The binder covered a largely helical surface of a transcriptional repressor from Sphingobacterium. One target helix ran through the site, offering threonines, asparagines and a tyrosine, with charged side chains and short strands around it. The binder met this surface with its second, third and fourth helices.

Target sequence: MKKNEADPKQKSIGEASQEALTSQVYEKLINHNFIVNKQRKIVIEGLISQEERTTAEQLWLKIYKTKKISITTVYNTLNILCRNGIAYKFYDEINQAFYMIDQTFFL

Starting binder: SEEEKEIKKKIEEKLALLKELIEEFKKGKNRKKIMKEFDKVFRKAMRYGEKASEILEKNGIFDEFDEMEAELD

Co-folded model of the target and the binder:
Amino acid sequence: MKKNEADPKQKSIGEASQEALTSQVYEKLINHNFIVNKQRKIVIEGLISQEERTTAEQLWLKIYKTKKISITTVYNTLNILCRNGIAYKFYDEINQAFYMIDQTFFL
Amino acid sequence: SEEEKEIKKKIEEKLALLKELIEEFKKGKNRKKIMKEFDKVFRKAMRYGEKASEILEKNGIFDEFDEMEAELD
């Protein structure tokens, strides 16, 4: 199966969609007076690229494979996303917190 | 309940340590070491679940961390 590759510098459709969603998140946070620094962007991008749900530690370990980041930054960013309705948090039977993007935010 | 009071006390102990680390960070020395210790204490506090998140947020810990992280950049 062949990919549509007209220009090696062009991003795939999936990447362009994630970048657009990521930009919507940044605009929402900036409009609510949150600082969107480089570290926080890394966490946001990591979460958007996830399948569905993650613990903060799972997300941190995934990011840490390629980028050094504080686990506190991961928790803080996830908390801010939840406060702004971009993500939501829920607990399993052993009181472990999971996070995932609220799909309705983007609609 | 006694269980809820014990959990809250443990969270407040972590909160006090985090506040001390924030004040030490503001002094400008050993910032990398302070941030690593902050991460360890923060991680332990967050294992108490939503109650810890609420207490730390109410006490400005998330906002203080954002400020410290921005100063490292």
């Amino acid at each position: 199966m062949k990919k549509n590759e007209a220009d090696p510098k062009q991003k795939s459709i999936g990447e362009a969609s994630q970048e657009a969603l990521t930009s919507q998140v940044y605009e929402k946070l900036i409009n609510h007076n949150f600082i969107v620094n480089k570290q926080r962007k890394i966490v946001i991008e990591g979460l958007i690229s996830q399948e569905e749900r993650t613990t903060a530690e799972q997300l941190w370990l995934k990011i840490y494979k390629t980028k050094k980041i504080s686990i506190t930054t991961v928790y803080n960013t996830l908390n801010i996303l939840c406060r702004n309705g971009i993500a939501y948090k829920f607990y399993d039977e052993i009181n472990q917190a999971f996070y995932m993007i609220d799909q309705t935010f983007f609609l | 309940s006694e269980e809820e009071k014990e959990i809250k006390k443990k969270i407040e102990e972590k909160l006090a340590l985090l506040k001390e680390l924030i004040e030490e960070f503001k002094k400008g020395k050993n910032r990398k070491k302070i941030m690593k210790e902050f991460d360890k204490v923060f991680r332990k506090a967050m294992r108490y679940g939503e109650k810890a998140s609420e207490i730390l947020e109410k006490n400005g810990i998330f906002d203080e961390f954002d400020e410290m992280e921005a100063e490292l950049d």

All structures were models, and any gain, loss or preservation of binding was assessed by computation rather than experiment. Each design changed the incumbent, the best binder so far.

## Design 1

F42W+R43N, in helix 2, was expected to hurt. F42 had rested against target T72 and Y75, while R43 had paired with target E57 and touched I71. The variant could not be placed reliably. A crowded tryptophan or a short, uncharged asparagine could have been responsible.

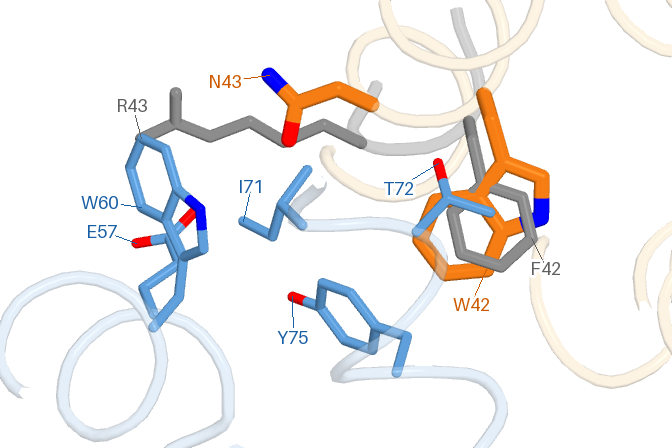
F42W+R43N near target E57, W60, I71, T72 and Y75, with old side chains gray, new ones orange and target residues blue, as in all close-ups. These views use one predicted model apiece and draw its polar contacts as dashes; the text follows the consensus of the predictions, so the two can differ.

## Design 2

R43K left the modelled interaction essentially unchanged. Lysine, also long and positive, preserved the salt bridge to target E57 and the packing against I71. The incumbent stayed.

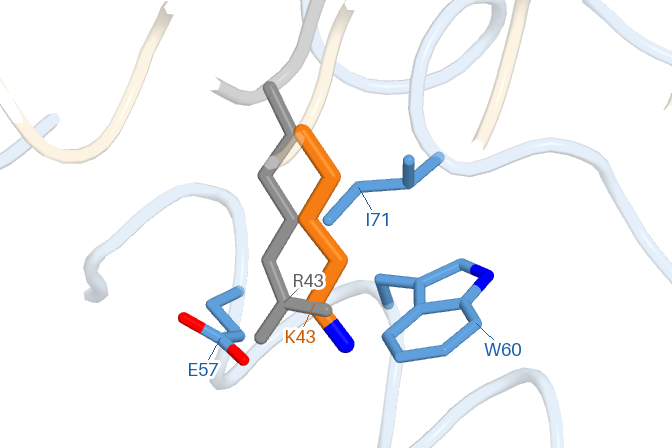
R43K beside target E57, W60 and I71.

## Design 3

R43H+E50P came out ahead in the prediction and became the incumbent. H43 hydrogen-bonded to target E57 and still touched I71, while binder R47 took up a salt bridge to that glutamate. In helix 3, proline gave up E50's salt bridge to target K89 and hydrogen bond to Y91, instead lying against Y91 and N95. Binder S53 gained a hydrogen bond to K89. Neighbors apparently compensated for the lost charges, though neither change could be credited alone.

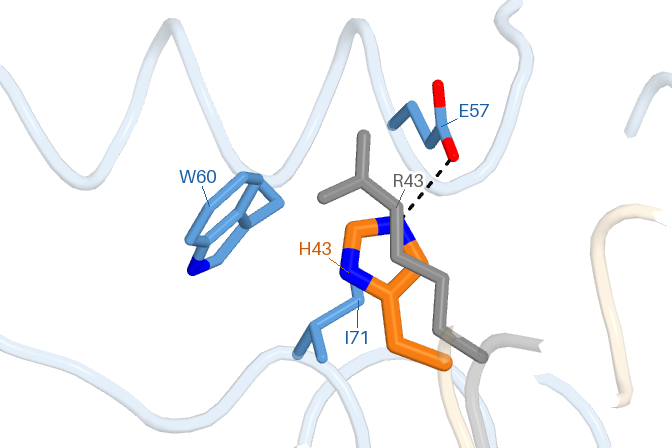
R43H beside target E57, W60 and I71.

## Design 4

With D39E, in helix 2, the modelled interaction got much weaker. D39 had sat against target S70, hydrogen-bonding to T72 and to the backbone of I71 and T72, where the central helix begins. No dependable binding arrangement emerged with glutamate. The charge was the same, so the extra length probably spoiled a close fit to the helix end.

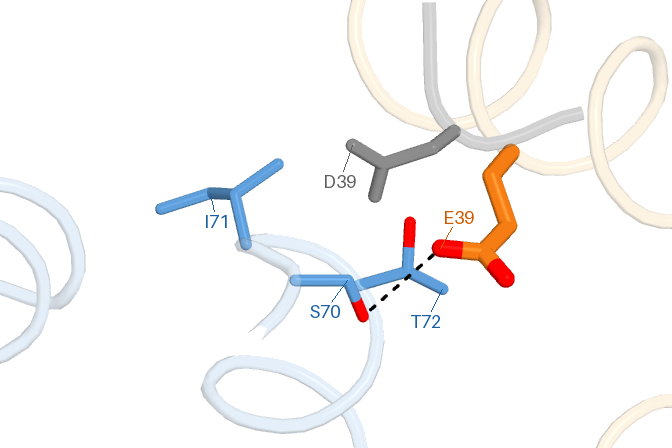
D39E near target S70, I71 and T72.

## Design 5

R47K, in helix 2, made no appreciable difference to predicted binding, and was not kept. Arginine's salt bridge to target E57 gave way to a glancing lysine contact, suggesting that the bridge contributed little.

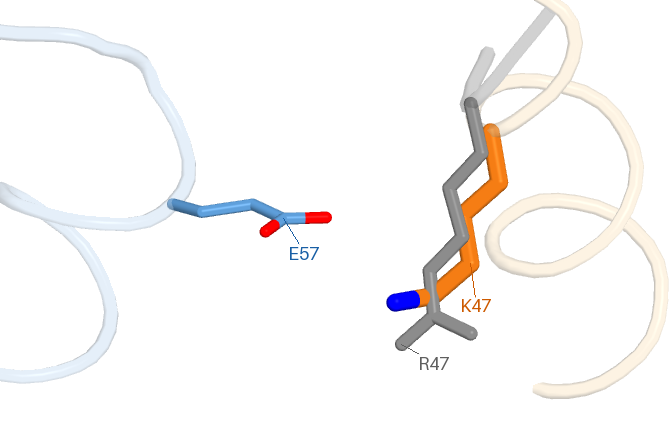
R47K near target E57.

## Design 6

S53L, in helix 3, was expected to help and was carried forward. Serine's hydrogen bond to target K89 was replaced by leucine packing against Y75 and K89. Covering the tyrosine ring with a nonpolar side chain plausibly outweighed that loss, along with the loss of binder R47's bridge to target E57 and binder F62's contact with target N79.

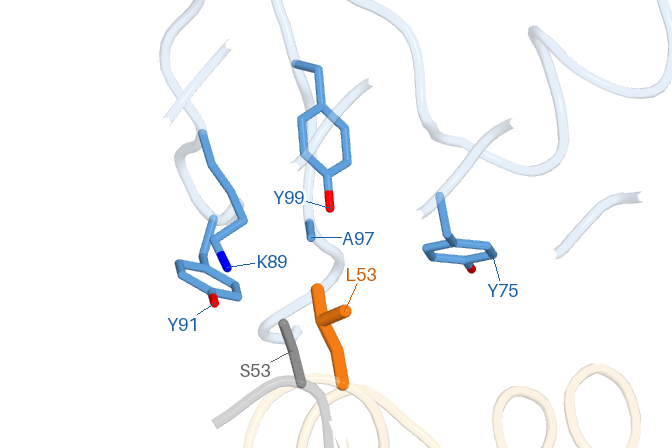
S53L among target Y75, K89, Y91, A97 and Y99.

## Design 7

D39F+P50H came out far behind in the prediction, with no reliable placement on the target. Phenylalanine could not reproduce D39's hydrogen bonds to target I71 and T72, a likely cause given D39E. Replacing P50, which had touched target N95, might also have contributed.

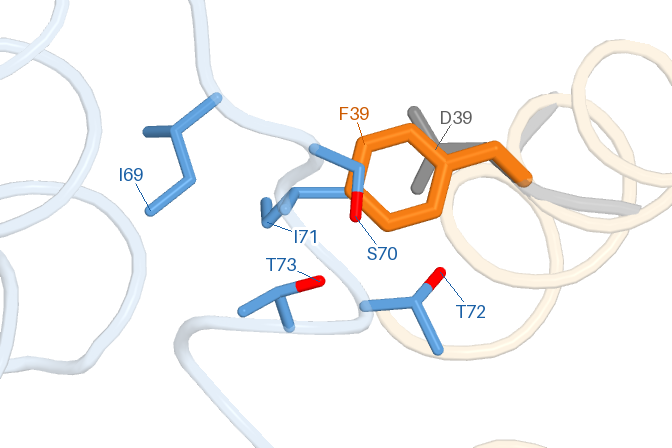
D39F, laid onto the earlier design's pose, near target I69, S70, I71, T72 and T73.

## Design 8

F38G was expected to hurt badly. The helix 2 phenylalanine had leaned on target T72, and without it the model found no convincing complex. Glycine removed that packing surface and may also have loosened the helix.

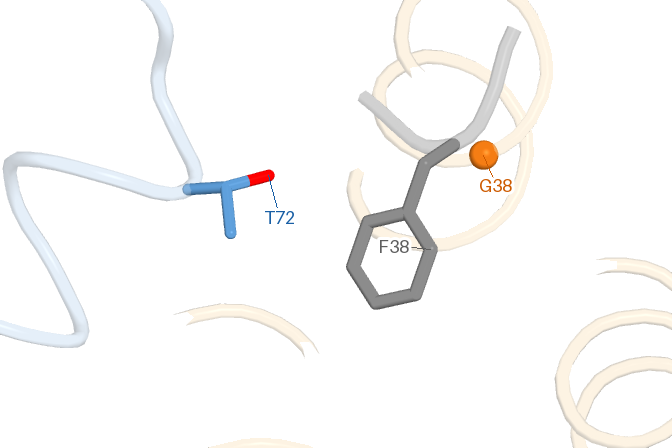
F38G beside target T72.

## Design 9

With L56V+D73Q, the modelled interaction got stronger, making this the incumbent. Position 56, in helix 3, had no persistent target contact before or after, and position 73, at the binder's tip, only grazed target N37 either way. Binder F62 regained its contact with target N79, but the changed residues' own contacts did not explain the gain.

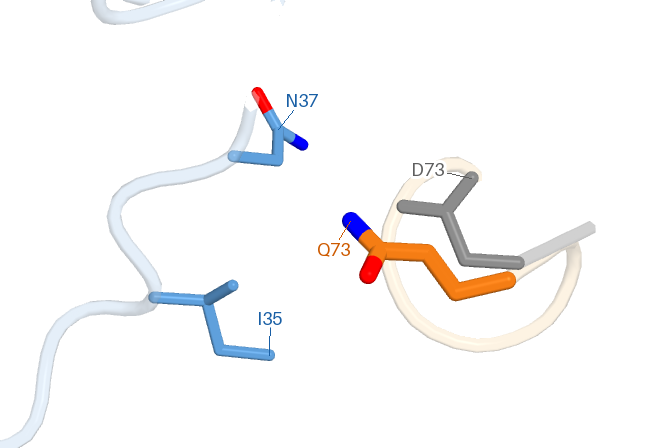
D73Q near target I35 and N37.

## Design 10

L53A+D66H made the modelled interaction much weaker, and its geometry became uncertain. L53 had covered target Y75, while D66, in helix 4, had a salt bridge to target R40 and a hydrogen bond to N76. Alanine offered less nonpolar surface and histidine no negative charge; either could have mattered.

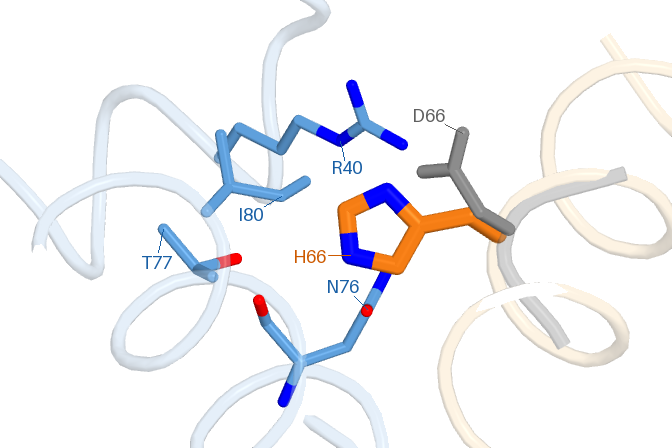
D66H, laid onto the earlier design's pose, near target R40, N76, T77 and I80.

## Design 11

F42Y+Q73F fell far behind in the prediction. Y42 still lay against target T72 and Y75, and F73 packed on N37, which glutamine had only brushed. These contacts did not account for the drop. Burying tyrosine's hydroxyl might have been costly, but that change was not isolated.

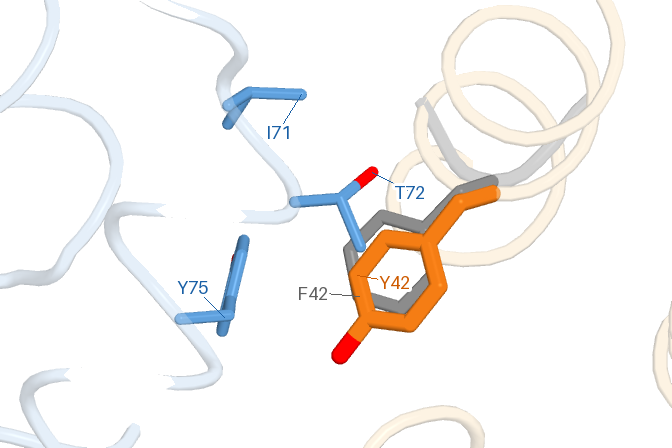
F42Y beside target I71, T72 and Y75.

## Design 12

D63E+D66L, in helix 4, was expected to hurt severely. D63 had formed a salt bridge with target R83, and D66 had engaged R40 and N76. Neither replacement held a lasting target contact. Leucine could not pair with arginine, and even glutamate's retained charge did not preserve the R83 bridge in this combination.

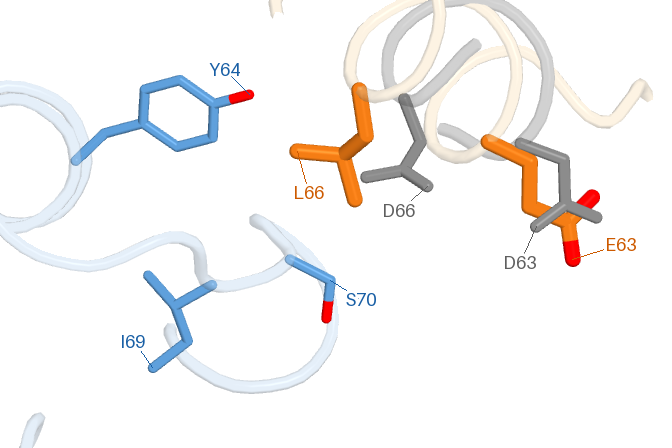
D66L and D63E, with the old binder laid onto the new pose, near target Y64, I69 and S70.

## Design 13

The modelled interaction weakened sharply with E57Q+F62I. Binder E57, in helix 3, had paired with target K89; neutral glutamine hydrogen-bonded to N79 instead. F62, in helix 4, had spanned target Y75, N76 and N79, whereas isoleucine reached only N76. Both the lost charge and the reduced coverage were plausible causes.

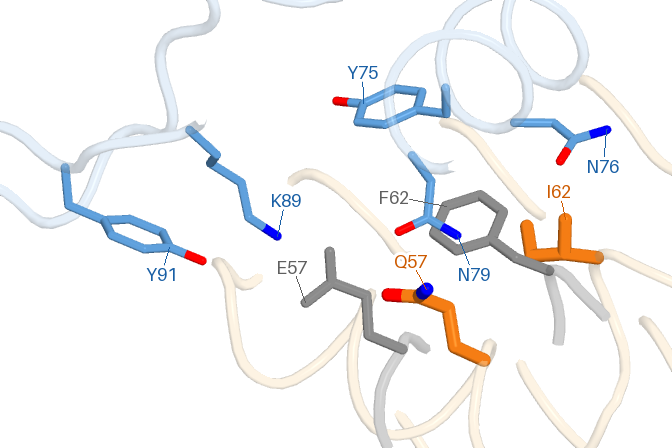
E57Q+F62I among target Y75, N76, N79, K89 and Y91.

## Design 14

E57L+E69D came out far behind in the prediction. Binder E57 had paired with target K89, and E69, in helix 4, with R40 while hydrogen-bonding to T73. The binder now sat differently: L57 touched the target's own E57, and D69 lay against Y75 and N76, bonding to the N76 backbone. The original charge pairs may have helped set the orientation.

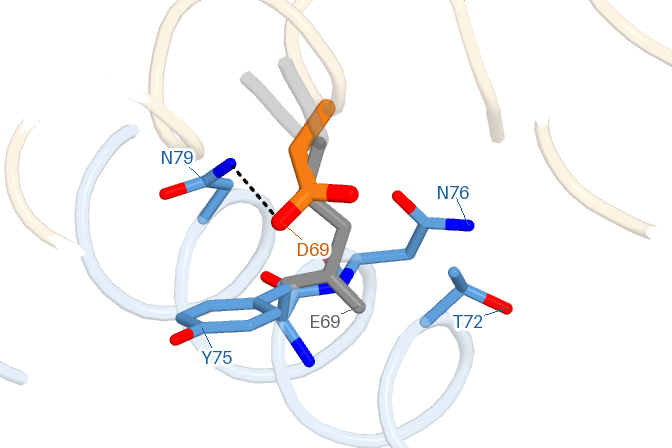
E69D, with the old binder laid onto the new pose, near target T72, Y75, N76 and N79.

## Design 15

L53V+F65L was expected to hurt greatly, and yielded no trustworthy complex. L53 had rested on target Y75, and F65, in helix 4, on T72, T73 and N76. Both replacements were nonpolar but smaller, suggesting that reach or shape mattered at one or both positions.

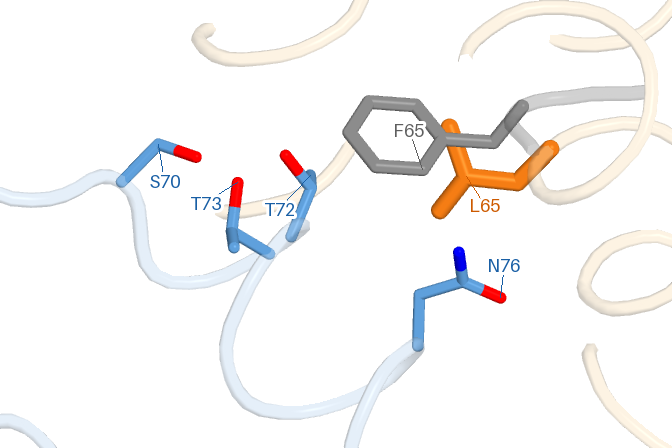
F65L near target S70, T72, T73 and N76.

## Design 16

E69K+A70L, in helix 4, weakened the modelled interaction. Lysine abandoned E69's links to target R40 and T73 for a hydrogen bond to Q39, while L70 packed against I35, which alanine had scarcely reached.

Elsewhere, binder E57 moved from target K89 to N79 and R83, P50 gained target Y91, F38 left target T72, and D63 lost target R83. Placing a positive charge near R40 may have driven this rearrangement.

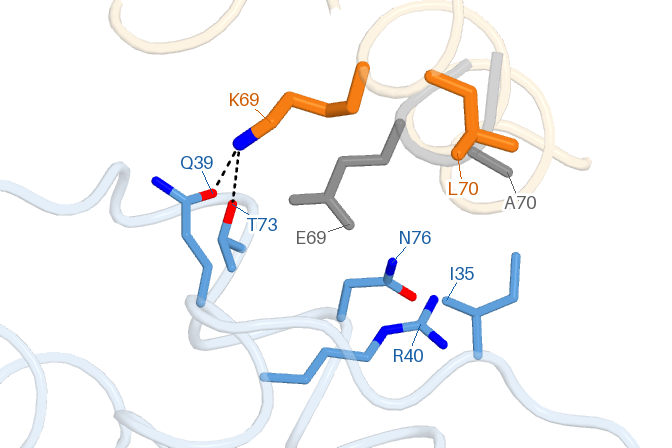
E69K+A70L near target I35, Q39, R40, T73 and N76.

## Design 17

E57R+D63E landed far behind in the prediction, without a credible placement. Binder E57 and D63 had paired with target K89 and R83, respectively. Arginine would have faced like charges there, and the longer glutamate might have fitted poorly.

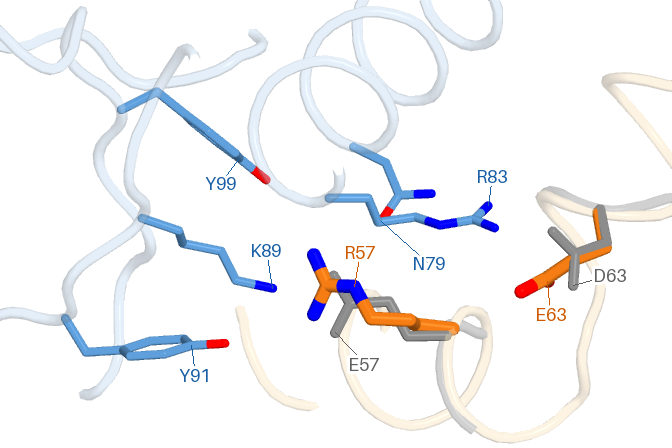
E57R+D63E, laid onto the earlier design's pose, near target N79, R83, K89, Y91 and Y99.

## Design 18

With F38N+D66Q, the modelled interaction got much weaker. N38 only skimmed target T72, where phenylalanine had packed. Q66 left target R40 and N76, hydrogen-bonding to N79 and R83 and touching I80. Binder F65 lost target T73 and N76, E69 switched its hydrogen bond from T73 to N76, and Q73 met target I35. The new contacts apparently could not replace the aromatic packing and charge pairing.

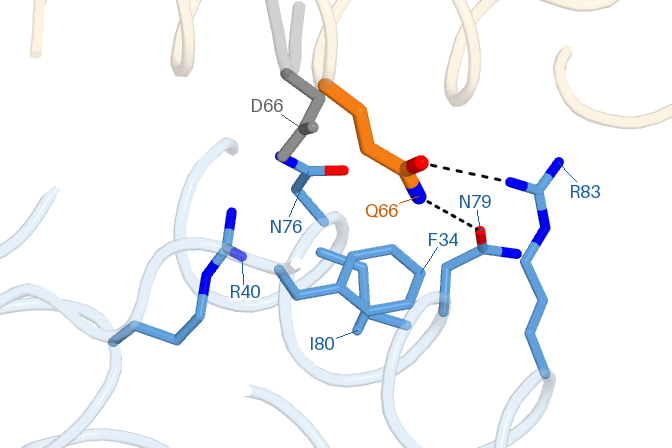
D66Q among target F34, R40, N76, N79, I80 and R83.

## What the predictions favored

Design 9 was the best overall, carrying R43H+E50P+S53L+L56V+D73Q. It came out far ahead of the start in the prediction, with a confidently modelled interface.

Final binder: SEEEKEIKKKIEEKLALLKELIEEFKKGKNRKKIMKEFDKVFHKAMRYGPKALEIVEKNGIFDEFDEMEAELQ

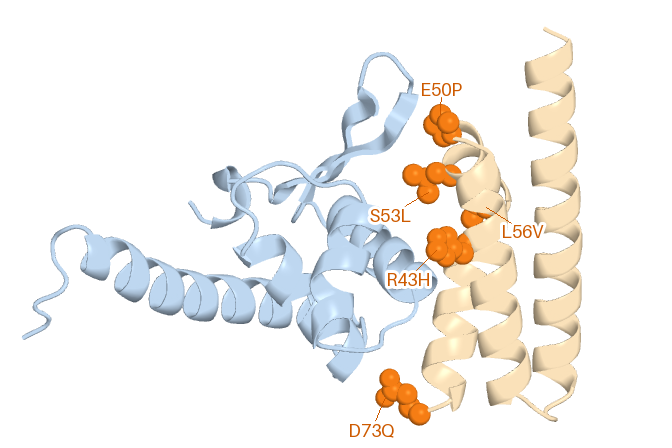
The final complex, with the target pale blue, the binder pale orange and side chains differing from the start as orange spheres.

The predictions favored broad nonpolar coverage of the target's central helix. Binder F38, F42, F62 and F65 lay along target T72, T73, Y75, N76 and N79, with M46 and L53 also covering Y75. Leucine outperformed serine at position 53. At position 39, the models preferred a short aspartate bonding to the start of that helix.

Around this core, they favored acidic binder residues facing the target's positive charges: E57 toward K89, D63 toward R83, and D66 and E69 toward R40. Binder positions 43 and 47 tolerated lysine, and the best design placed H43 against target W60 and I71 and P50 against N95.

The changes to avoid, by these predictions, were lengthening D39, shrinking the phenylalanines or L53, enlarging F42, and neutralizing, reversing or resizing the acidic side chains in contact with the target in the final design. Only D39E and F38G were tested alone, so the other cautions rested on paired changes.